A nanobody against a YolD-like protein

The starting design is a nanobody (VHH) that rests its CDR1 and CDR3 loops against a helix and neighboring residues of a YolD-like family protein from Bacillaceae. All structures and binding effects described here are computed, and none has been measured.

Target sequence: MAHDRGSIKWTSLMIPEHVELLKRTWEELERKQKPMIDEQRQEEINVKLQMALKDALTVEIQYFENHDYHKVKGKIGNIDLQNKHIKIVDHCLPLENIIDVYVD

Starting design, numbered sequentially rather than by an antibody scheme: EVQLVESGGGLVQAGGSLRLSCAASGFISIFNDRTWYRQAPGKEREWVAAIDYNGGITYADSVKGRFTISRDNSKNTVYLQMNSLKPEDTAVYYCNVRAYGLLGPNPSYWGQGTQVTVSS

Here is the predicted structure of the unmutated complex.
């Protein structure tokens, strides 16, 4: 009347669909979301970038691209207001991707 | 915060000249347009002259050839040189600044105005 349920039955229930679901879930957890920037932070970034361009200051820009955060440090080469991008060192960044700015 | 101070208005005889100034204080984006408007008694405010942040200049037809707009970025000041004044130029003249943010909104600022009166 005894059942040997644990050793045989449970091991045979691991199926490929569960492995694929776990992989998809893991990949989704690794993707980051673009943060929202409040009005105060936006104004601080505006001031810092323009001051740094005017006075040729070195800045560190944190930006969001390809589902992750990145940093670049250097002097601003150009701000293109019409196309909404900024050139810093060898990077050309859309202004909308900028999350924070630090001035040395 | 940002403050605009207009000056240079007054009473002048027809054919005379005045030079208006609009000095800005506080931080303004280096990307800004400067515009002069005027409003005569009983009339709507009308556009007079503008200078954009690239230095592009435009004038209303009624003032072309008589008025000259200019700016001095080192003093954060815009000027309106008004020559060959006519009684119909009598109005309160207003300075406007439209600033362009890199992020967020593009705020607009107005001065309190300066009276120009041209007598015949």
């Amino acid at each position: 009347m005894a059942h040997d349920r644990g050793s045989i039955k449970w091991t045979s229930l691991m199926i490929p669909e569960h492995v694929e679901l776990l992989k998809r879930t893991w990949e989704e957890l690794e993707r980051k979301q673009k943060p929202m920037i409040d009005e105060q932070r936006q104004e601080e970034i505006n001031v810092k970038l323009q001051m740094a361009l005017k006075d040729a200051l070195t800045v560190e820009i944190q930006y969001f691209e390809n589902h992750d955060y990145h940093k670049v440090k250097g002097k601003i080469g150009n701000i293109d207001l019409q196309n909404k991008h900024i050139k810093i060192v060898d990077h050309c960044l859309p202004l909308e991707n900028i999350i924070d700015v630090y001035v040395d | 915060e940002v403050q605009l101070v207009e000056s240079g208005g007054g009473l002048v005889q027809a054919g005379g000249s005045l030079r208006l100034s609009c000095a800005a204080s506080g931080f303004i984006s280096i990307f800004n347009d400067r515009t002069w408007y005027r409003q005569a008694p009983g009339k709507e405010r009308e556009w007079v002259a503008a200078i954009d942040y690239n230095g592009g200049i435009t004038y209303a037809d009624s003032v072309k050839g008589r008025f000259t707009i200019s700016r001095d970025n080192s003093k954060n000041t815009v000027y309106l040189q008004m020559n060959s004044l006519k009684p119909e130029d009598t109005a309160v003249y207003y300075c406007n600044v439209r600033a362009y943010g890199l992020l967020g909104p593009n705020p607009s600022y107005w001065g309190q105005g300066t009276q120009v009166t041209v007598s015949s």

In CDR1, Phe27 lies against the target's Val47 and Gln50, while Ser29 and the Ile30 backbone hydrogen-bond to Gln50. The binder's Phe31, Tyr53 and Tyr100 gather around the target's Leu81. In CDR3, Leu102 and Leu103 cover a largely nonpolar patch and make backbone hydrogen bonds to the target's Asn46. Each variant is built on, and compared with, the best design so far, called the template.

In the modelled complex, the Ile30Asp variant binds less favorably than the template. Ile30 holds the target's Gln50 through its backbone, which aspartate could also do, yet no reliable pose emerges. A carboxylate may be unwelcome so near the target's Leu53.

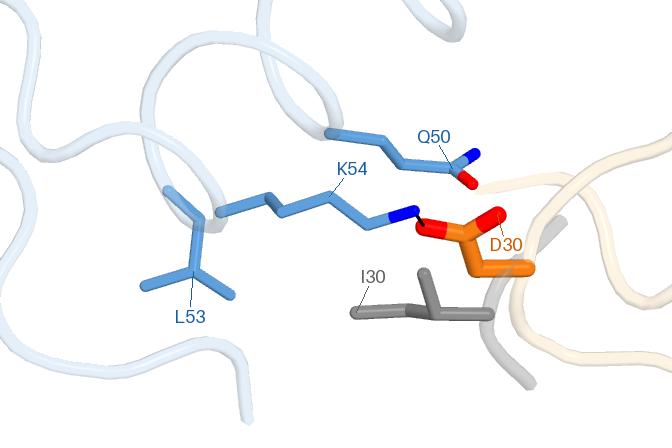
Ile30Asp beside the target's Gln50, Leu53 and Lys54, with the old side chain gray, the new one orange and target residues blue. Throughout, dashed lines are the polar contacts of just the one model drawn; a bond that most other predictions lack is treated as absent in the text.

The computed effect of Phe27Trp on binding is positive. The larger ring keeps the contacts with the target's Val47 and Gln50 and also reaches Asn46, presumably covering more of the helix. Trp27 joins the template.

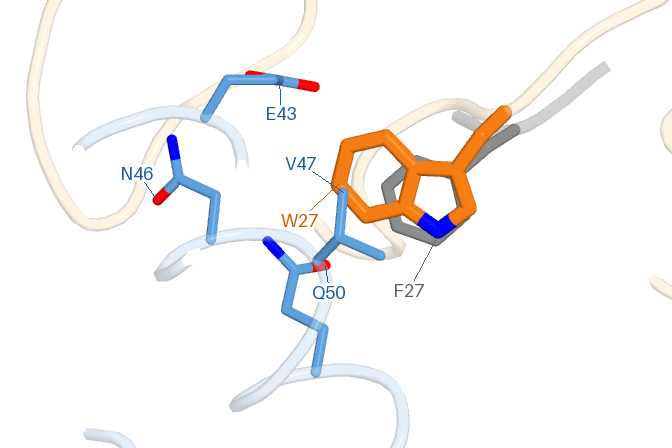
Phe27Trp with the target's Asn46, Val47 and Gln50.

When Leu102Asp is introduced, the complex is predicted to be far weaker. Leucine sits among the target's Leu49, Gln50, Ile79 and Leu95, whereas the aspartate variant has no dependable placement. Burying a charge in such greasy surroundings is probably too costly.

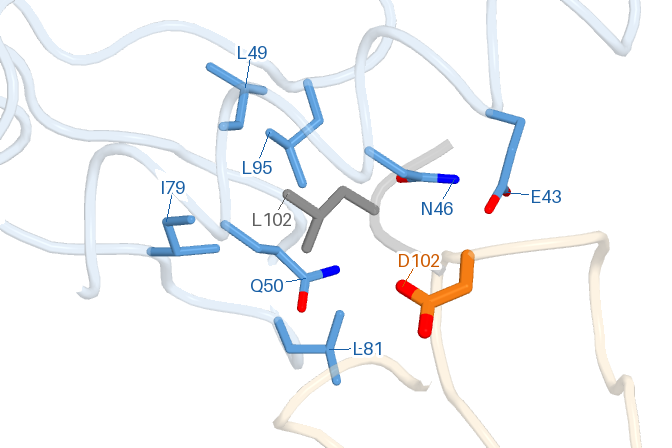
Leu102Asp, overlaid on the template's pose, with the target's Leu49, Ile79 and Leu95.

Leu102Arg is predicted to reduce affinity sharply. Again the leucine's snug seat gives way to an uncertain pose. Since both charges fare badly, the site appears to need a nonpolar side chain.

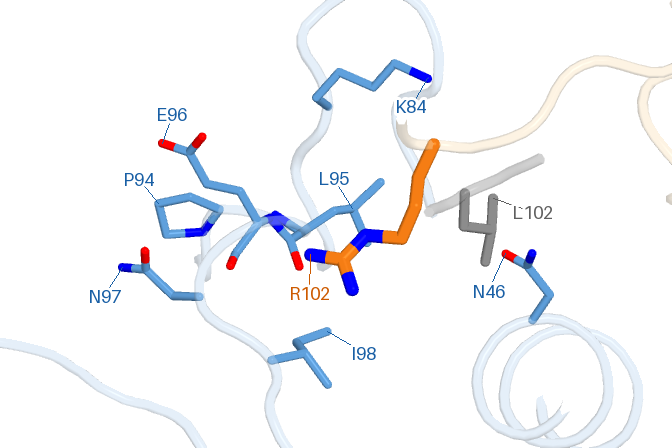
Leu102Arg, overlaid on the template's pose, with the target's Asn46, Leu95 and Glu96.

The binder bearing Gly101Glu is expected to stick about as well as the template. Glycine in this CDR3 position offers a backbone hydrogen bond to the target's Lys84. Glutamate instead touches and hydrogen-bonds to Asn46, but approaches the like charge of Glu43, so gains and costs may cancel. Gly101 stays.

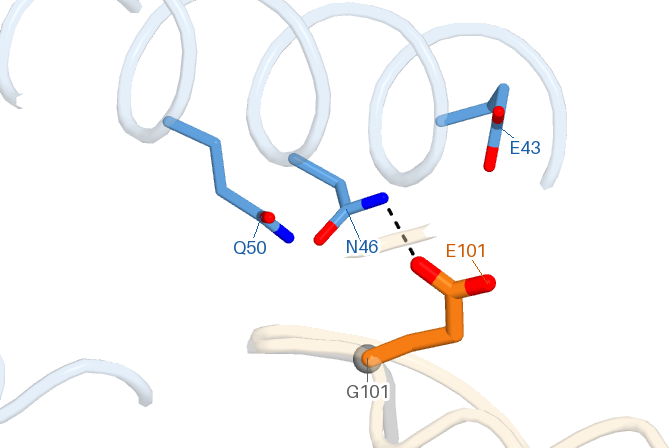
Gly101Glu with the target's Glu43, Asn46 and Gln50.

In the modelled complex, the Gly101Lys variant binds more favorably than the template. Lysine keeps the backbone bond to the target's Lys84 and adds a salt bridge to Glu43, although the binder's Tyr100 eases off Leu81. The contrast with glutamate suggests that complementary charge is what helps. Lys101 is carried forward.

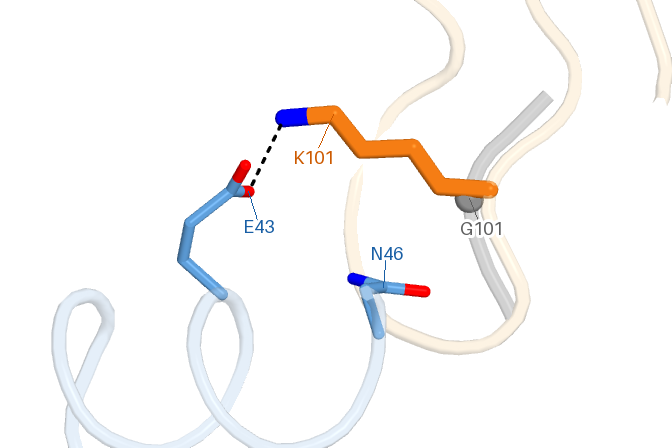
Gly101Lys with the target's Glu43 and Asn46.

For Tyr100Trp, the computed effect on binding is negative. The tyrosine in CDR3 now only grazes the target's Gln50 and Leu81, and tryptophan grazes Leu81 alone. The extra bulk buys no packing, though these faint contacts hardly explain the loss.

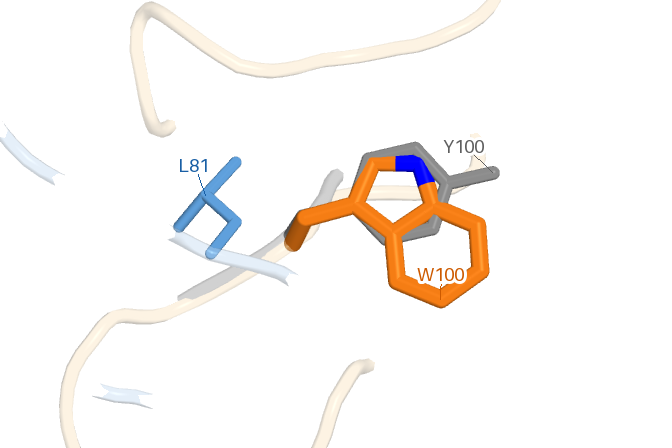
Tyr100Trp with the target's Leu81.

With Leu102Phe, the predicted complex is weaker. The ring retains leucine's contacts and adds the target's Asn46, Leu53 and Leu81 to its packing, while the binder's Trp27 loses Asn46. More contact is evidently no guarantee, and the pocket may simply suit leucine's size and shape better.

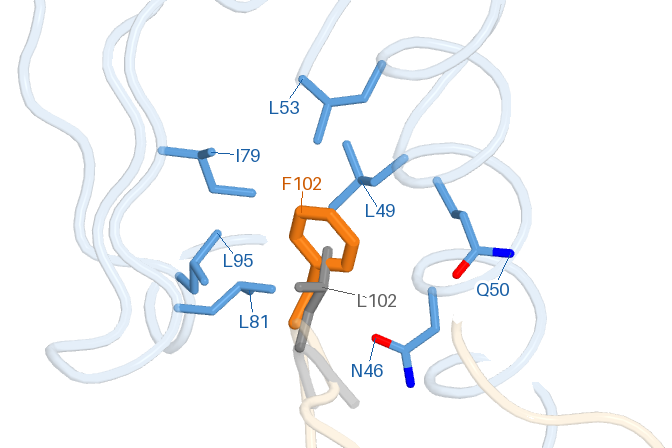
Leu102Phe with the target's Leu49, Leu53, Ile79, Leu81 and Leu95.

Ser29Arg is predicted to lower affinity. Serine's hydrogen bond to the target's Gln50 is replaced by salt bridges to Glu39 and Glu43, and the pose shifts. The binder's Phe31 moves onto Asn46 and Val47, while Trp27 loses its whole hold on the helix, which probably outweighs the new charge pairs.

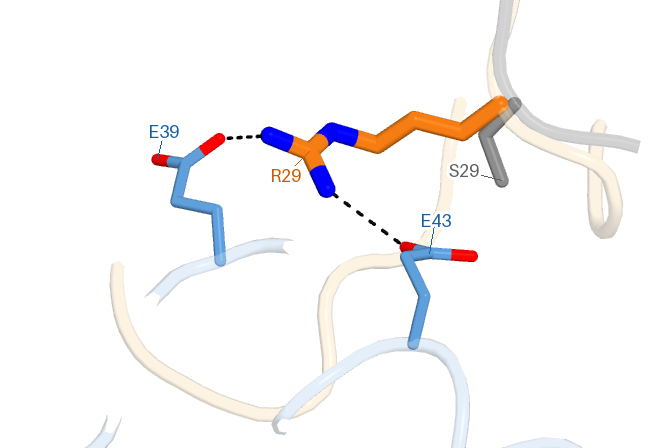
Ser29Arg with the target's Glu39 and Glu43, the template overlaid on the new pose.

The binder bearing Asn106Ser should, by prediction, stick about as well as the template. Neither side chain at this CDR3 position touches the target steadily. Some contacts change elsewhere, including the loss of backbone bonds from the binder's Lys101 and Leu103, with no apparent net effect. Asn106 is retained.

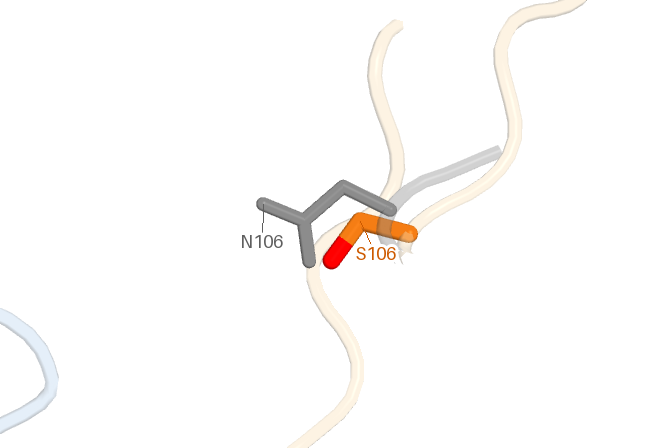
Asn106Ser, with no target residue near enough to draw.

In the modelled complex, the Gly104Ser variant binds far less favorably than the template. Glycine barely brushes the target's Gln42, and serine barely brushes Lys84. The neighboring Leu103 loses its backbone bond to Asn46, but that also happens with Asn106Ser, so the contacts leave the large drop unexplained. Perhaps CDR3 needs a backbone conformation that glycine adopts most easily.

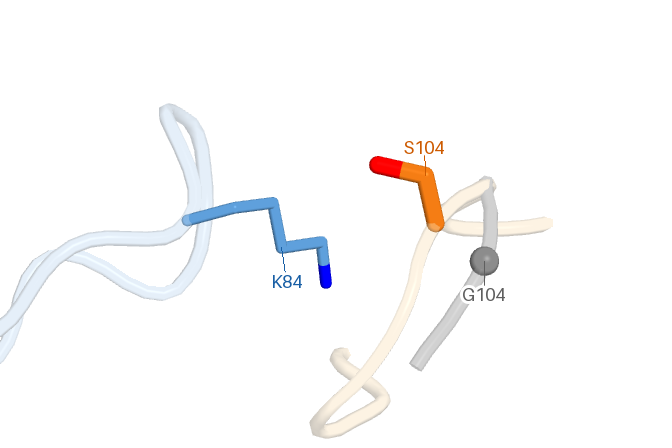
Gly104Ser with the target's Lys84, the template overlaid on the new pose.

The computed outcome of the reversion Trp27Phe is negative for binding. The smaller ring keeps the target's Val47 and Gln50 but gives up Asn46, and the binder's Phe31 slips off Gln50. The preference for tryptophan thus holds with Lys101 present.

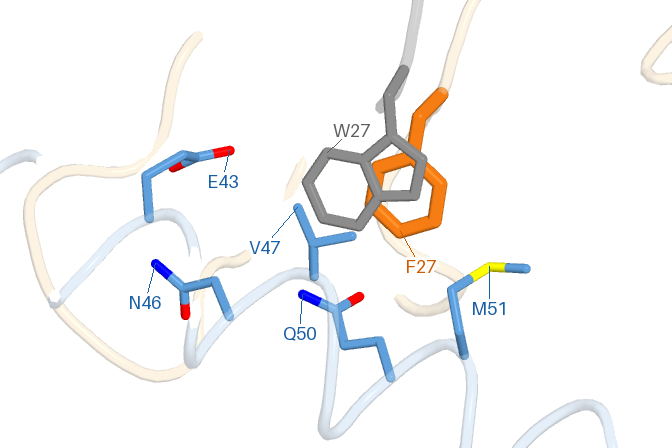
Trp27Phe with the target's Asn46, Val47 and Gln50.

When Ser29Asp, Phe31Leu and Leu103Glu are introduced together, the complex is predicted to be far weaker, and its pose is uncertain. In the template, Ser29 bonds to the target's Gln50, Phe31 covers Gln50, Ile79 and Leu81, and Leu103 meets Gln42, Ile45 and Leu95. Glutamate on that last, largely nonpolar patch is a plausible culprit, but the three effects cannot be separated.

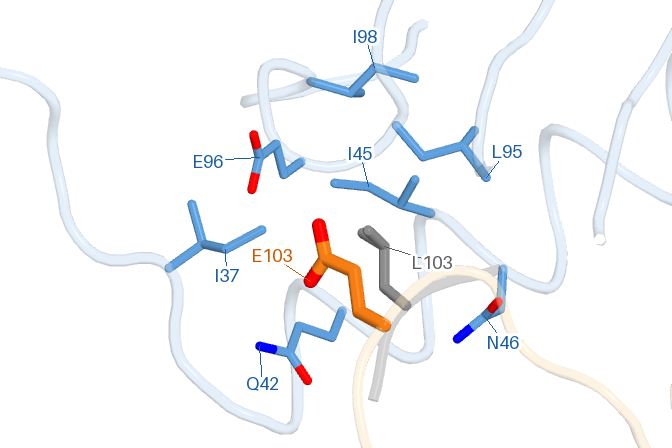
Leu103Glu, overlaid on the template's pose, with the target's Gln42, Ile45 and Leu95.

Tyr53Met, in CDR2, is predicted to be roughly neutral for affinity. Methionine leans on the target's Leu81 as tyrosine does, suggesting that this contact needs neither a ring nor a hydroxyl. The template keeps Tyr53.

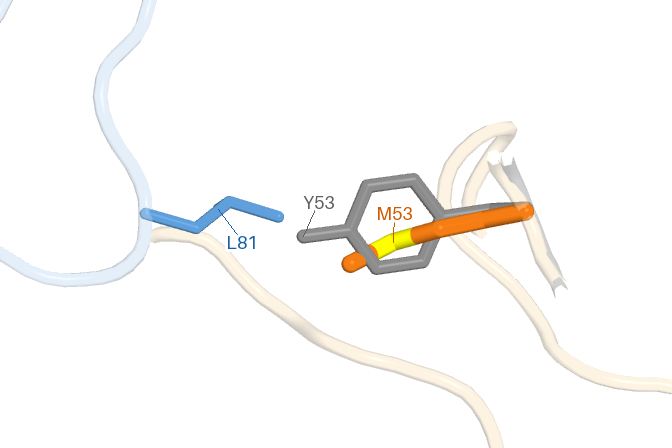
Tyr53Met with the target's Leu81.

The binder bearing Leu103Val is expected to stick less well than the template. Valine preserves the contact with the target's Gln42 and the backbone bond to Asn46, but loses Ile45 and Leu95. It seems too short to reach the hydrophobic part of the site.

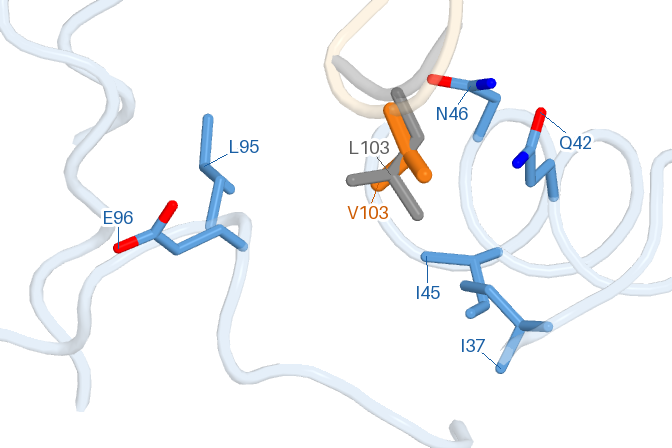
Leu103Val with the target's Gln42, Ile45, Asn46 and Leu95.

In the modelled complex, the variant combining Ser29Gly, Tyr100His and Leu103Phe binds far more favorably than the template. Gly29 gives up serine's hydrogen bond to the target's Gln50. His100, where tyrosine made only glancing contact, bonds to Gln50 through its backbone and packs against Leu81. Phe103 covers Gln42, Ile45 and Leu95 as leucine did, without the backbone bond to Asn46.

Elsewhere, the binder's Ile30 settles onto the target's Leu53 and Lys54, and Phe31 onto Leu53, while Trp27 releases Asn46 and Lys101 releases Lys84. Closer seating of CDR1 may contribute to the gain, but no single substitution can be credited. All three enter the template.

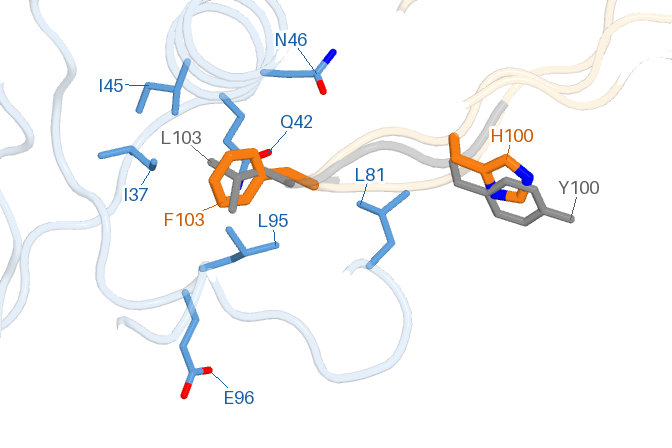
Leu103Phe and Tyr100His with the target's Gln42, Ile45, Leu81 and Leu95.

The computed effect of Phe31Lys on binding is strongly negative. Phenylalanine spans the target's Gln50, Leu53, Ile79 and Leu81. Lysine keeps Gln50 and Leu81 and makes hydrogen bonds to Gln50 and the Ile79 backbone, but no longer packs against Leu53 or Ile79, and the binder's Tyr53 loses Leu81. The polar bonds apparently cannot replace the ring's hydrophobic cover.

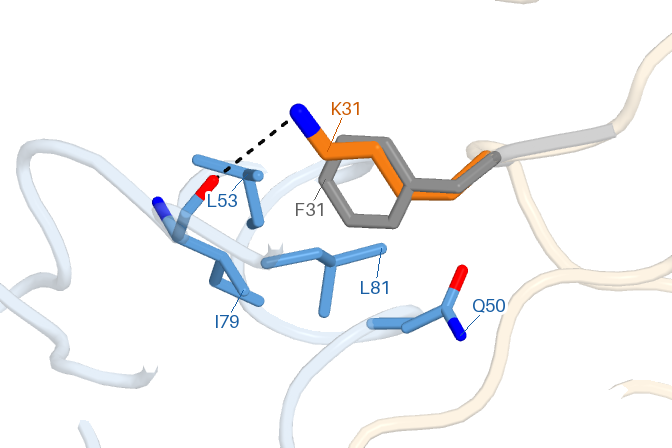
Phe31Lys with the target's Gln50, Leu53, Ile79 and Leu81.

The best design overall carries Phe27Trp, Ser29Gly, Tyr100His, Gly101Lys and Leu103Phe. It is predicted to bind far better than the starting design, with a confidently modelled interface.

Final design: EVQLVESGGGLVQAGGSLRLSCAASGWIGIFNDRTWYRQAPGKEREWVAAIDYNGGITYADSVKGRFTISRDNSKNTVYLQMNSLKPEDTAVYYCNVRAHKLFGPNPSYWGQGTQVTVSS

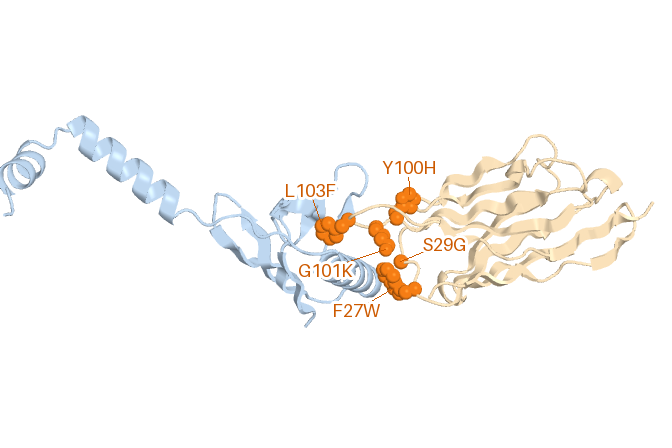
The final complex, with the target pale blue, the binder pale orange and the side chains that differ from the start shown as orange spheres.

For this target, the predictions favor a binder that covers the nonpolar surface formed by Ile45, Leu49, Leu53, Ile79, Leu81 and Leu95 with well-fitted hydrophobic side chains. On the binder, that means leucine at 102, phenylalanine at 31, isoleucine at 30, and at 103 a residue with the reach of leucine or phenylalanine. Around this core, they favor tryptophan at 27 against the target's helix, lysine at 101 opposite its Glu43, and glycine at 104. Backbone hydrogen bonds to the target's Asn46 and Gln50 complete the interface. Gly29 and His100 are supported only in combination with Phe103, while positions 53 and 106 each tolerate the one alternative tried.

The predictions argue against the charged replacements tried at 30, 31 and 102, extra bulk at 100 or 102, and a shorter side chain at 103. They also discourage arginine at 29, whose salt bridges come at the price of established packing.